The target is the ribosome hibernation promoting factor of Gammaproteobacteria.

Target sequence: MQISVSGHHVQVTEAIEQYIHKKLGRLEKHFQPILSSQVVLTVDRNRQKAESTIHISGVEVFAEAESDNLYASIDKMSKKLDRKIIELKRKWVSKRHQGRQHNSE

Starting binder sequence: MDIEELMELLKNKELYLKDGNKVVVGLKYDDEDDSLTFFAQMLNIPTNFLIASAYVEFDKKKATVDEILKKGVEEAAKVNKEAAEKLKKLLQ

Predicted structure:
Amino acid sequence: MQISVSGHHVQVTEAIEQYIHKKLGRLEKHFQPILSSQVVLTVDRNRQKAESTIHISGVEVFAEAESDNLYASIDKMSKKLDRKIIELKRKWVSKRHQGRQHNSE
Amino acid sequence: MDIEELMELLKNKELYLKDGNKVVVGLKYDDEDDSLTFFAQMLNIPTNFLIASAYVEFDKKKATVDEILKKGVEEAAKVNKEAAEKLKKLLQ
Repeated sequence: MQISVSGHHVQVTEAIEQYIHKKLGRLEKHFQPILSSQVVLTVDRNRQKAESTIHISGVEVFAEAESDNLYASIDKMSKKLDRKIIELKRKWVSKRHQGRQHNSE
Repeated sequence: MDIEELMELLKNKELYLKDGNKVVVGLKYDDEDDSLTFFAQMLNIPTNFLIASAYVEFDKKKATVDEILKKGVEEAAKVNKEAAEKLKKLLQ
């Protein structure tokens, strides 16, 4: 997975990049290949936001989260992506079961 | 002090620096993998830009308060030495 990170009012440090790579890397436990991810980080006075669009063959999945610290926002954002990927995979498995049962009747 | 009390103490704790920046430290919990993350973020107060950061993770089931405090101060020092000293005083 190729990961691109940009920031608004954030110097994207090696620590931040490593944290993002670790948290988004966990998504590949459920679905491979994930082709790329674009992450946008934003820091405001009291809010720190993380957004990500991940590209899976033919599909884009988006999540965002905000909180009062960037590491928590990255966590929440990655958890939302994880849930969305699990739901997508479950729907694809369910569609195959329905198709397989129908064809084998 | 236990881990829960430490998390409350370090809920986005602001450490103001002589150079006009601040370091915000925290200890956060992730219930998906039962992990704790100590983080330190340095912000320039006039612009509110996040200009430096560091973190360390722990397995909550294995981590001790002493380990978290020791490594937390070390990670804060990577961001700013004055912040690490202020954190030590806070955690006495």

However plausible they look, all structures and binding effects here are computed predictions, not measurements.

Candidate 1. Flag on Y55E: a large predicted affinity loss. In the starting design, Y55 on the binder's fourth strand rests against target helix residues A15, Y19 and Y71. With glutamate there, the binder cannot be placed reliably on the target. A short, charged side chain is probably a poor substitute for a ring on this largely nonpolar, aromatic patch. The starting design remains the incumbent.

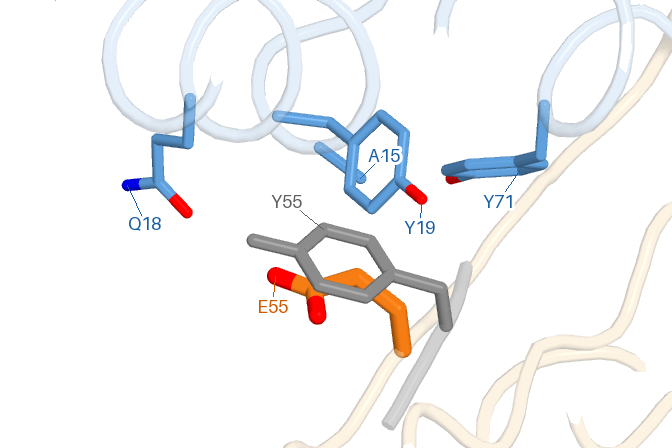
Y55E beside target A15, Q18, Y19 and Y71, with the old side chain in gray, the new one in orange and target residues in blue. The close-ups each come from a single predicted structure, whose polar contacts are dashed; only those that persist from model to model count as bonds in the text.

Candidate 2. Re: N48D with S53K on this binder — predicted to bind the target more loosely. Both positions lie on strand 4. Binder N48 only grazes target H9, V43, D44 and R45, whereas S53 hydrogen-bonds to target T13 and Y71 and fits against I16. The mutant yields no trustworthy arrangement of the complex. Lysine may be too long for the serine's niche, and aspartate may be repelled by target D44, but the effects cannot be separated. Neither mutation is kept.

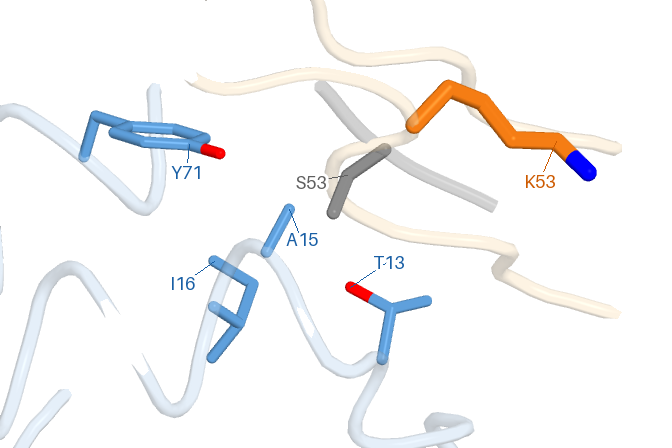
S53K with target T13, A15, I16 and Y71.

Candidate 3. Predicted binding to the target after N48K: about unchanged. Where the asparagine skims the surface, the lysine lies against target R45, and elsewhere binder E32 picks up a salt bridge to target R26. Any benefit from the added contact may be offset by bringing positive charges together. The incumbent keeps N48.

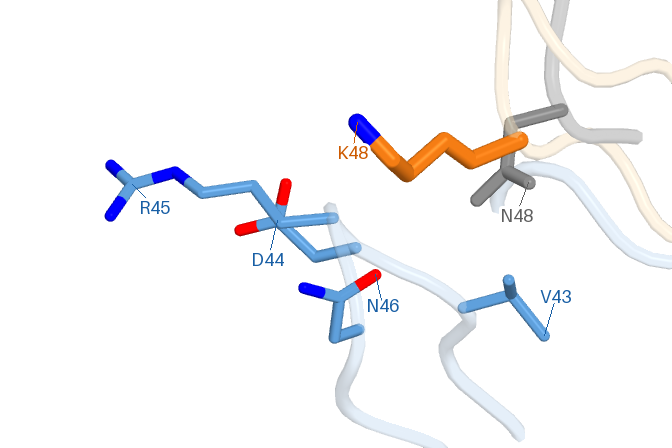
N48K with target V43, D44, R45 and N46.

Candidate 4. It is F49Y with Y55Q whose consequences are modelled here: binding worsens sharply. In the incumbent, these strand 4 rings cover separate places, F49 on target H9 and Y55 on target A15, Y19 and Y71. The mutant has no dependable binding geometry. Losing the ring at 55 could be enough, as in candidate 1, which would mean that a neutral polar replacement is also inadequate. The share due to F49Y is unknown, and both mutations are dropped.

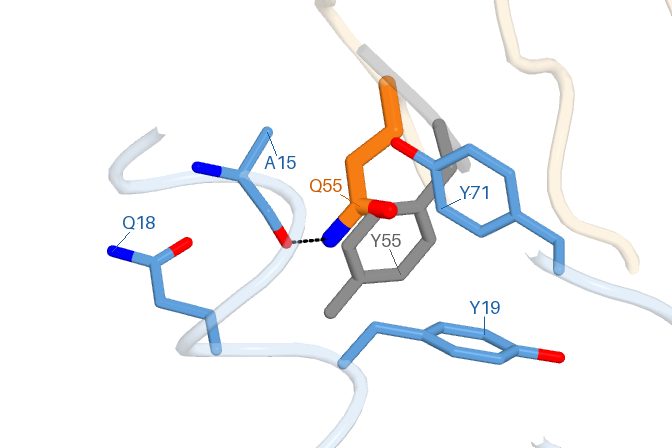
Y55Q with target A15, Q18, Y19 and Y71.

Candidate 5. Flag on F39N: a large computed drop in affinity. F39, on binder strand 3, lies against target N69 and Y71, and with asparagine in its place no convincing complex forms. Target Y71 is also contacted by binder S53 and Y55, so the phenyl ring plausibly completes an enclosure that a small amide leaves open. F39 stays.

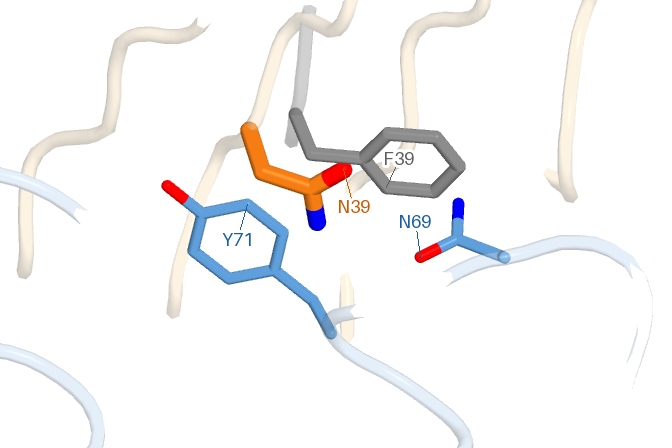
F39N with target N69 and Y71.

Candidate 6. Re: E32M on this binder — predicted to bind the target much more tightly. E32 sits in an acidic binder loop and leans on target K79 without forming a salt bridge. Methionine reaches across target R26, K79 and D82. Elsewhere, binder D33 gains a salt bridge to target K23, while binder D30 and Q41 settle against target D75 and N69, respectively.

A likely reading is that a flexible, uncharged side chain can cover the aliphatic stems of arginine and lysine without being repelled by D82, leaving the neighboring aspartates to pair with the charged tips. The E32M design becomes the incumbent.

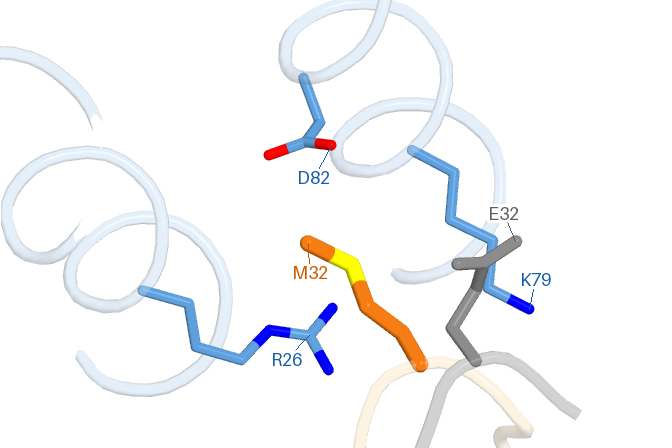
E32M with target R26, K79 and D82.

Candidate 7. Predicted binding to the target after N48H: greatly reduced. In this incumbent, binder N48 rests on target R45 and hydrogen-bonds to its backbone. Histidine touches D44 and R45 but lacks that bond. Binder N12 also loses its hydrogen bond to target D68, and binder Q41 trades contact with target Y71 for a hydrogen bond to the L70 backbone. The bulkier ring may shift how the binder sits, at a cost to polar contacts. The incumbent is unchanged.

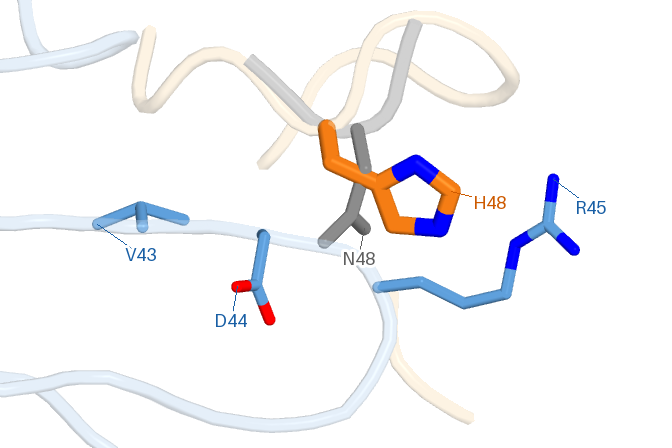
N48H with target V43, D44 and R45.

Candidate 8. It is L43F whose consequences are modelled here: binding improves. At this strand 3 position, leucine and phenylalanine alike only brush target V43 and Q48. The visible gain lies elsewhere, with binder N12 coming to rest on target D68. The larger ring may fill the edge of the interface better, but the contacts do not really explain the result. L43F joins E32M in the incumbent.

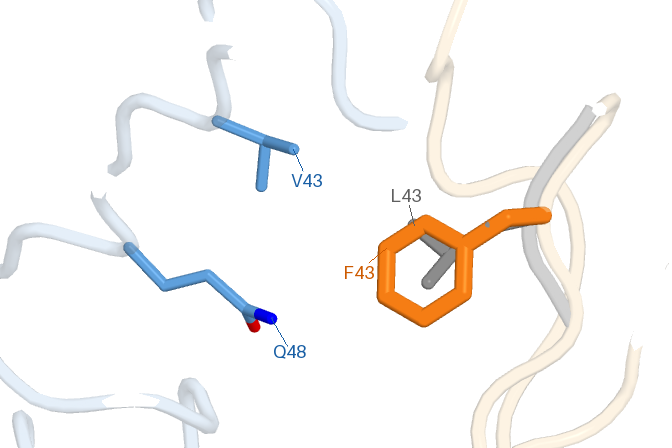
L43F with target V43 and Q48.

Candidate 9. Flag on I51F: predicted to be roughly neutral for affinity. Binder I51, on strand 4, makes only glancing contact with target Q11, and phenylalanine does little more with Q11 and T13. Nearby, binder F49 adds contact with target V10 and Q11, to no evident benefit. Position 51 seems too peripheral for extra hydrophobic bulk to matter, and the incumbent retains isoleucine.

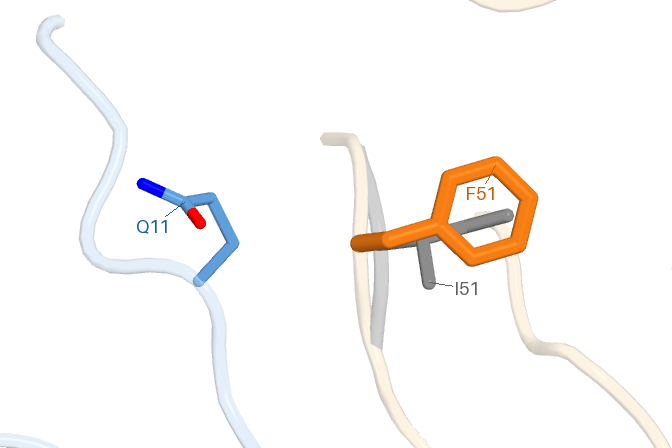
I51F with target Q11.

Candidate 10. Re: M32E with P46H on this binder — expected to bind the target more loosely. Both are loop mutations. Restoring glutamate reduces the packing across target R26, K79 and D82 to a light touch on R26 and K79. Binder D30 comes away from target D75, and binder D33 loses its salt bridge to target K23. Meanwhile, the backbone hydrogen bond from binder P46 to target R45 disappears, and histidine finds no lasting partner. Reversing candidate 6 probably accounts for the direction of the change, though P46H is not tested alone. Neither is carried forward.

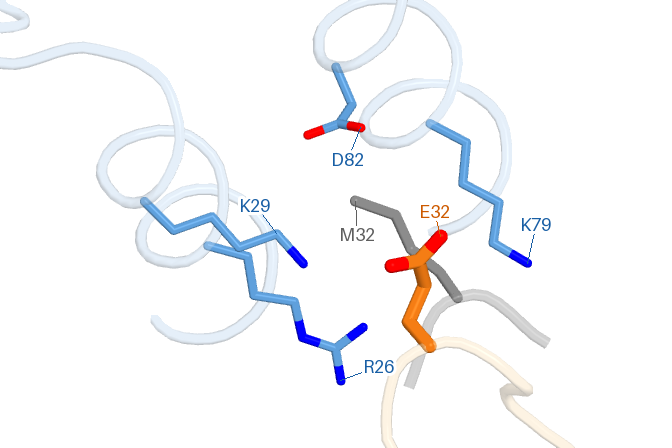
M32E with target R26, K29, K79 and D82.

Candidate 11. Computed binding to the target after N48E with S53Q: greatly reduced. Binder E48 still lies on target R45 but lacks the hydrogen bond that N48 makes, in this incumbent, to the target D44 backbone. Binder Q53 keeps the bond to target T13 and presses on T13, I16 and Y71, yet no longer hydrogen-bonds to Y71.

Binder N12 gains a hydrogen bond to target N69, but binder N12, D30 and L50 lose their packing on target D68, D75 and L70, respectively. Taken with candidate 2, this suggests that long side chains fit poorly at 53, although both candidates also put an acid at 48. The incumbent stands.

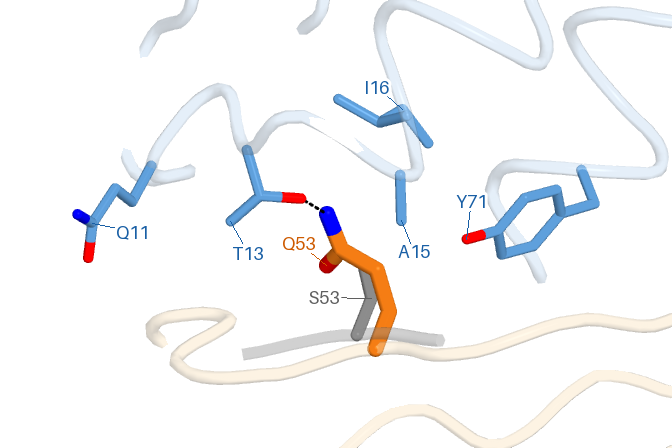
S53Q with target Q11, T13, A15, I16 and Y71.

Candidate 12. It is F43Y whose consequences are modelled here: binding worsens greatly. Locally, tyrosine looks more engaged than phenylalanine, lying against target Q48 and hydrogen-bonding to it. However, binder Q41 loses its own bond to Q48, and binder N12 and D30 draw away from target D68 and D75. The added hydroxyl seems to compete for a partner that is already in use, so the new hydrogen bond need not be a net gain. F43 stays.

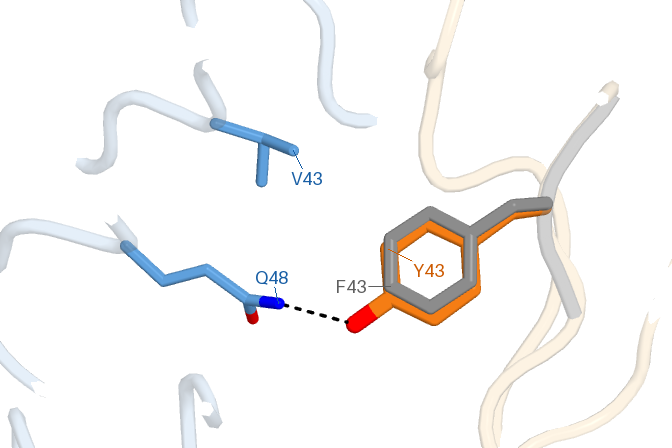
F43Y with target V43 and Q48.

Candidate 13. Flag on M32D with Y55V: a large predicted affinity loss. Binder D32 forms a salt bridge with target K79 but gives up methionine's contact with R26 and D82. Binder V55 still touches target Y19 and Y71 but no longer reaches A15. Binder K28 also loses its hydrogen bond to target Y19 and its contact with Y71, and binder N12 leaves target D68. Each mutation shortens a side chain that earlier candidates mark as sensitive, so both plausibly contribute, and the salt bridge does not compensate. Both are discarded.

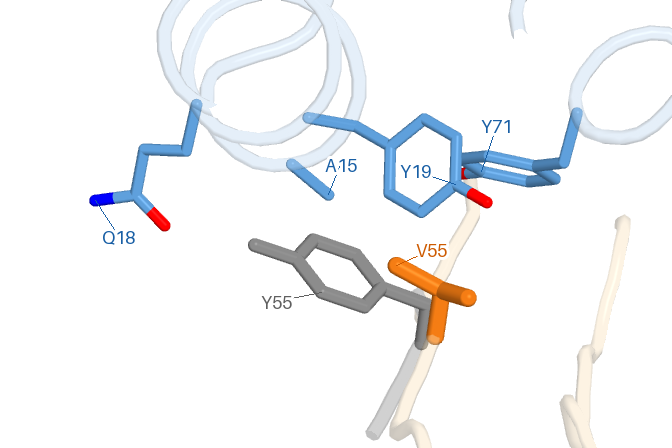
Y55V with target A15, Q18, Y19 and Y71.

Candidate 14. Re: Q41F on this binder — predicted to bind the target far more loosely. Q41, on binder strand 3, hydrogen-bonds to target Q48. Phenylalanine cannot do so and lies against target L70 and Y71 instead. Binder L50 loses its own contact with L70, and binder N12 and D30 lose theirs with target D68 and D75. The ring appears to sacrifice a polar link while intruding on surface that other binder residues already cover. The incumbent keeps Q41.

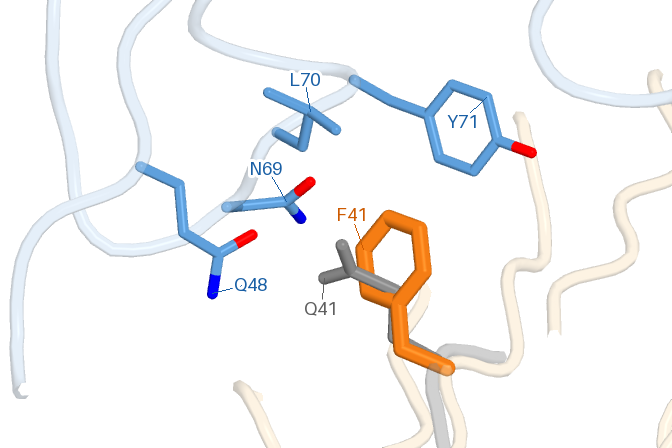
Q41F with target Q48, N69, L70 and Y71.

Candidate 15. Predicted binding to the target after Q41W: sharply reduced. The glutamine that bonds to target Q48 is again removed, and this time the binder's placement is too uncertain for new contacts to be read. Together, the phenylalanine and tryptophan results suggest that this position needs a slim polar side chain and has little room for an aromatic ring. The mutation is dropped.

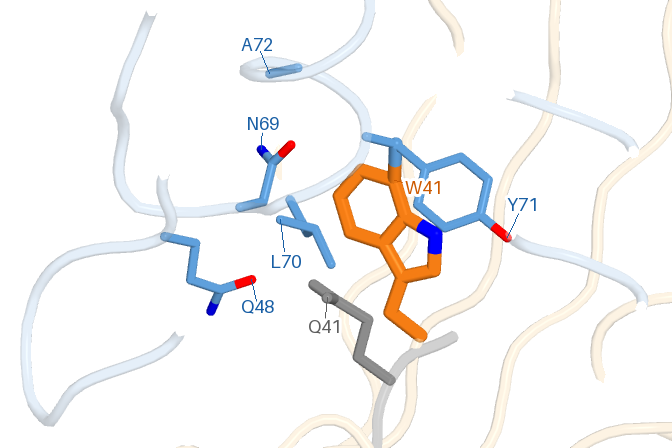
Q41W with target Q48, N69, L70, Y71 and A72.

Candidate 16. It is K28N with N48H whose consequences are modelled here: binding improves. K28, on binder strand 2, hydrogen-bonds to target Y19, lies along Y71 and A72, and forms a salt bridge with D75. The shorter asparagine retains only the A72 contact and adds a hydrogen bond to target N69. Binder T37 takes over at target Y19, both touching it and hydrogen-bonding to it. On strand 4, binder H48 stays against target R45 and now hydrogen-bonds to it, replacing the asparagine's bond to the D44 backbone.

N48H alone is strongly unfavorable in candidate 7, where the histidine makes no such bond. K28N may allow a seating that suits histidine, but it is never tested alone and the background now includes L43F, so the gain belongs to the pair in this setting. Both mutations are kept.

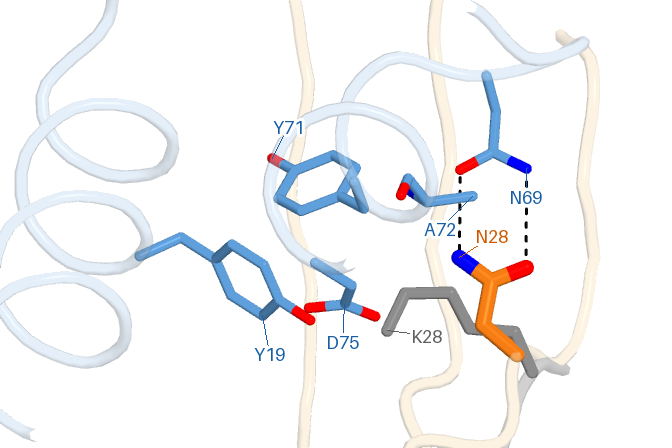
K28N with target Y19, N69, Y71, A72 and D75.

The best design overall is candidate 16, which carries K28N, E32M, L43F and N48H. It is predicted to bind far better than the starting design, and its interface is modelled with confidence.

Final binder sequence: MDIEELMELLKNKELYLKDGNKVVVGLNYDDMDDSLTFFAQMFNIPTHFLIASAYVEFDKKKATVDEILKKGVEEAAKVNKEAAEKLKKLLQ

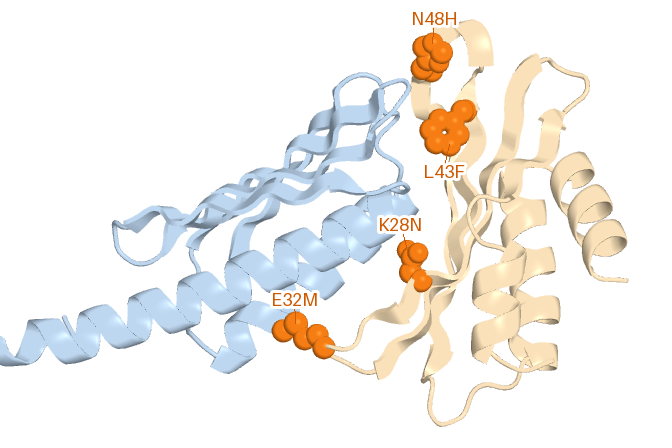
The whole final complex, with the target in pale blue, the binder in pale orange and the side chains that differ from the start as orange spheres.

Against this target, the predictions favor a binder that surrounds target Y71 with aromatic rings at 39 and 55, the latter also covering target A15 and Y19. Beside them, a small hydroxyl side chain at binder 53 bonds to target T13 and Y71. The backbone of binder L50 pairs with target H9 and Q11, though no mutation tests that position. Near target Q48, the preference is for glutamine at binder 41 and a nonpolar ring at 43.

On the basic patch of target K22, K23, R26 and K79, the favored design supplies salt bridges from D30, D31, D33 and E57, with a long, uncharged methionine at 32 giving the largest predicted gain. Asparagine at binder 28 and histidine at 48 are favored together, bonding to target N69 and R45.

The predictions disfavor replacing the rings at 39 or 55 with smaller or polar side chains, putting an acid at 32 or an aromatic at 41, adding a hydroxyl to the ring at 43, and introducing H48 on its own. Long side chains at 53 are also suspect, though they are seen only alongside an acid at 48, and extra bulk at 51 brings no computed benefit.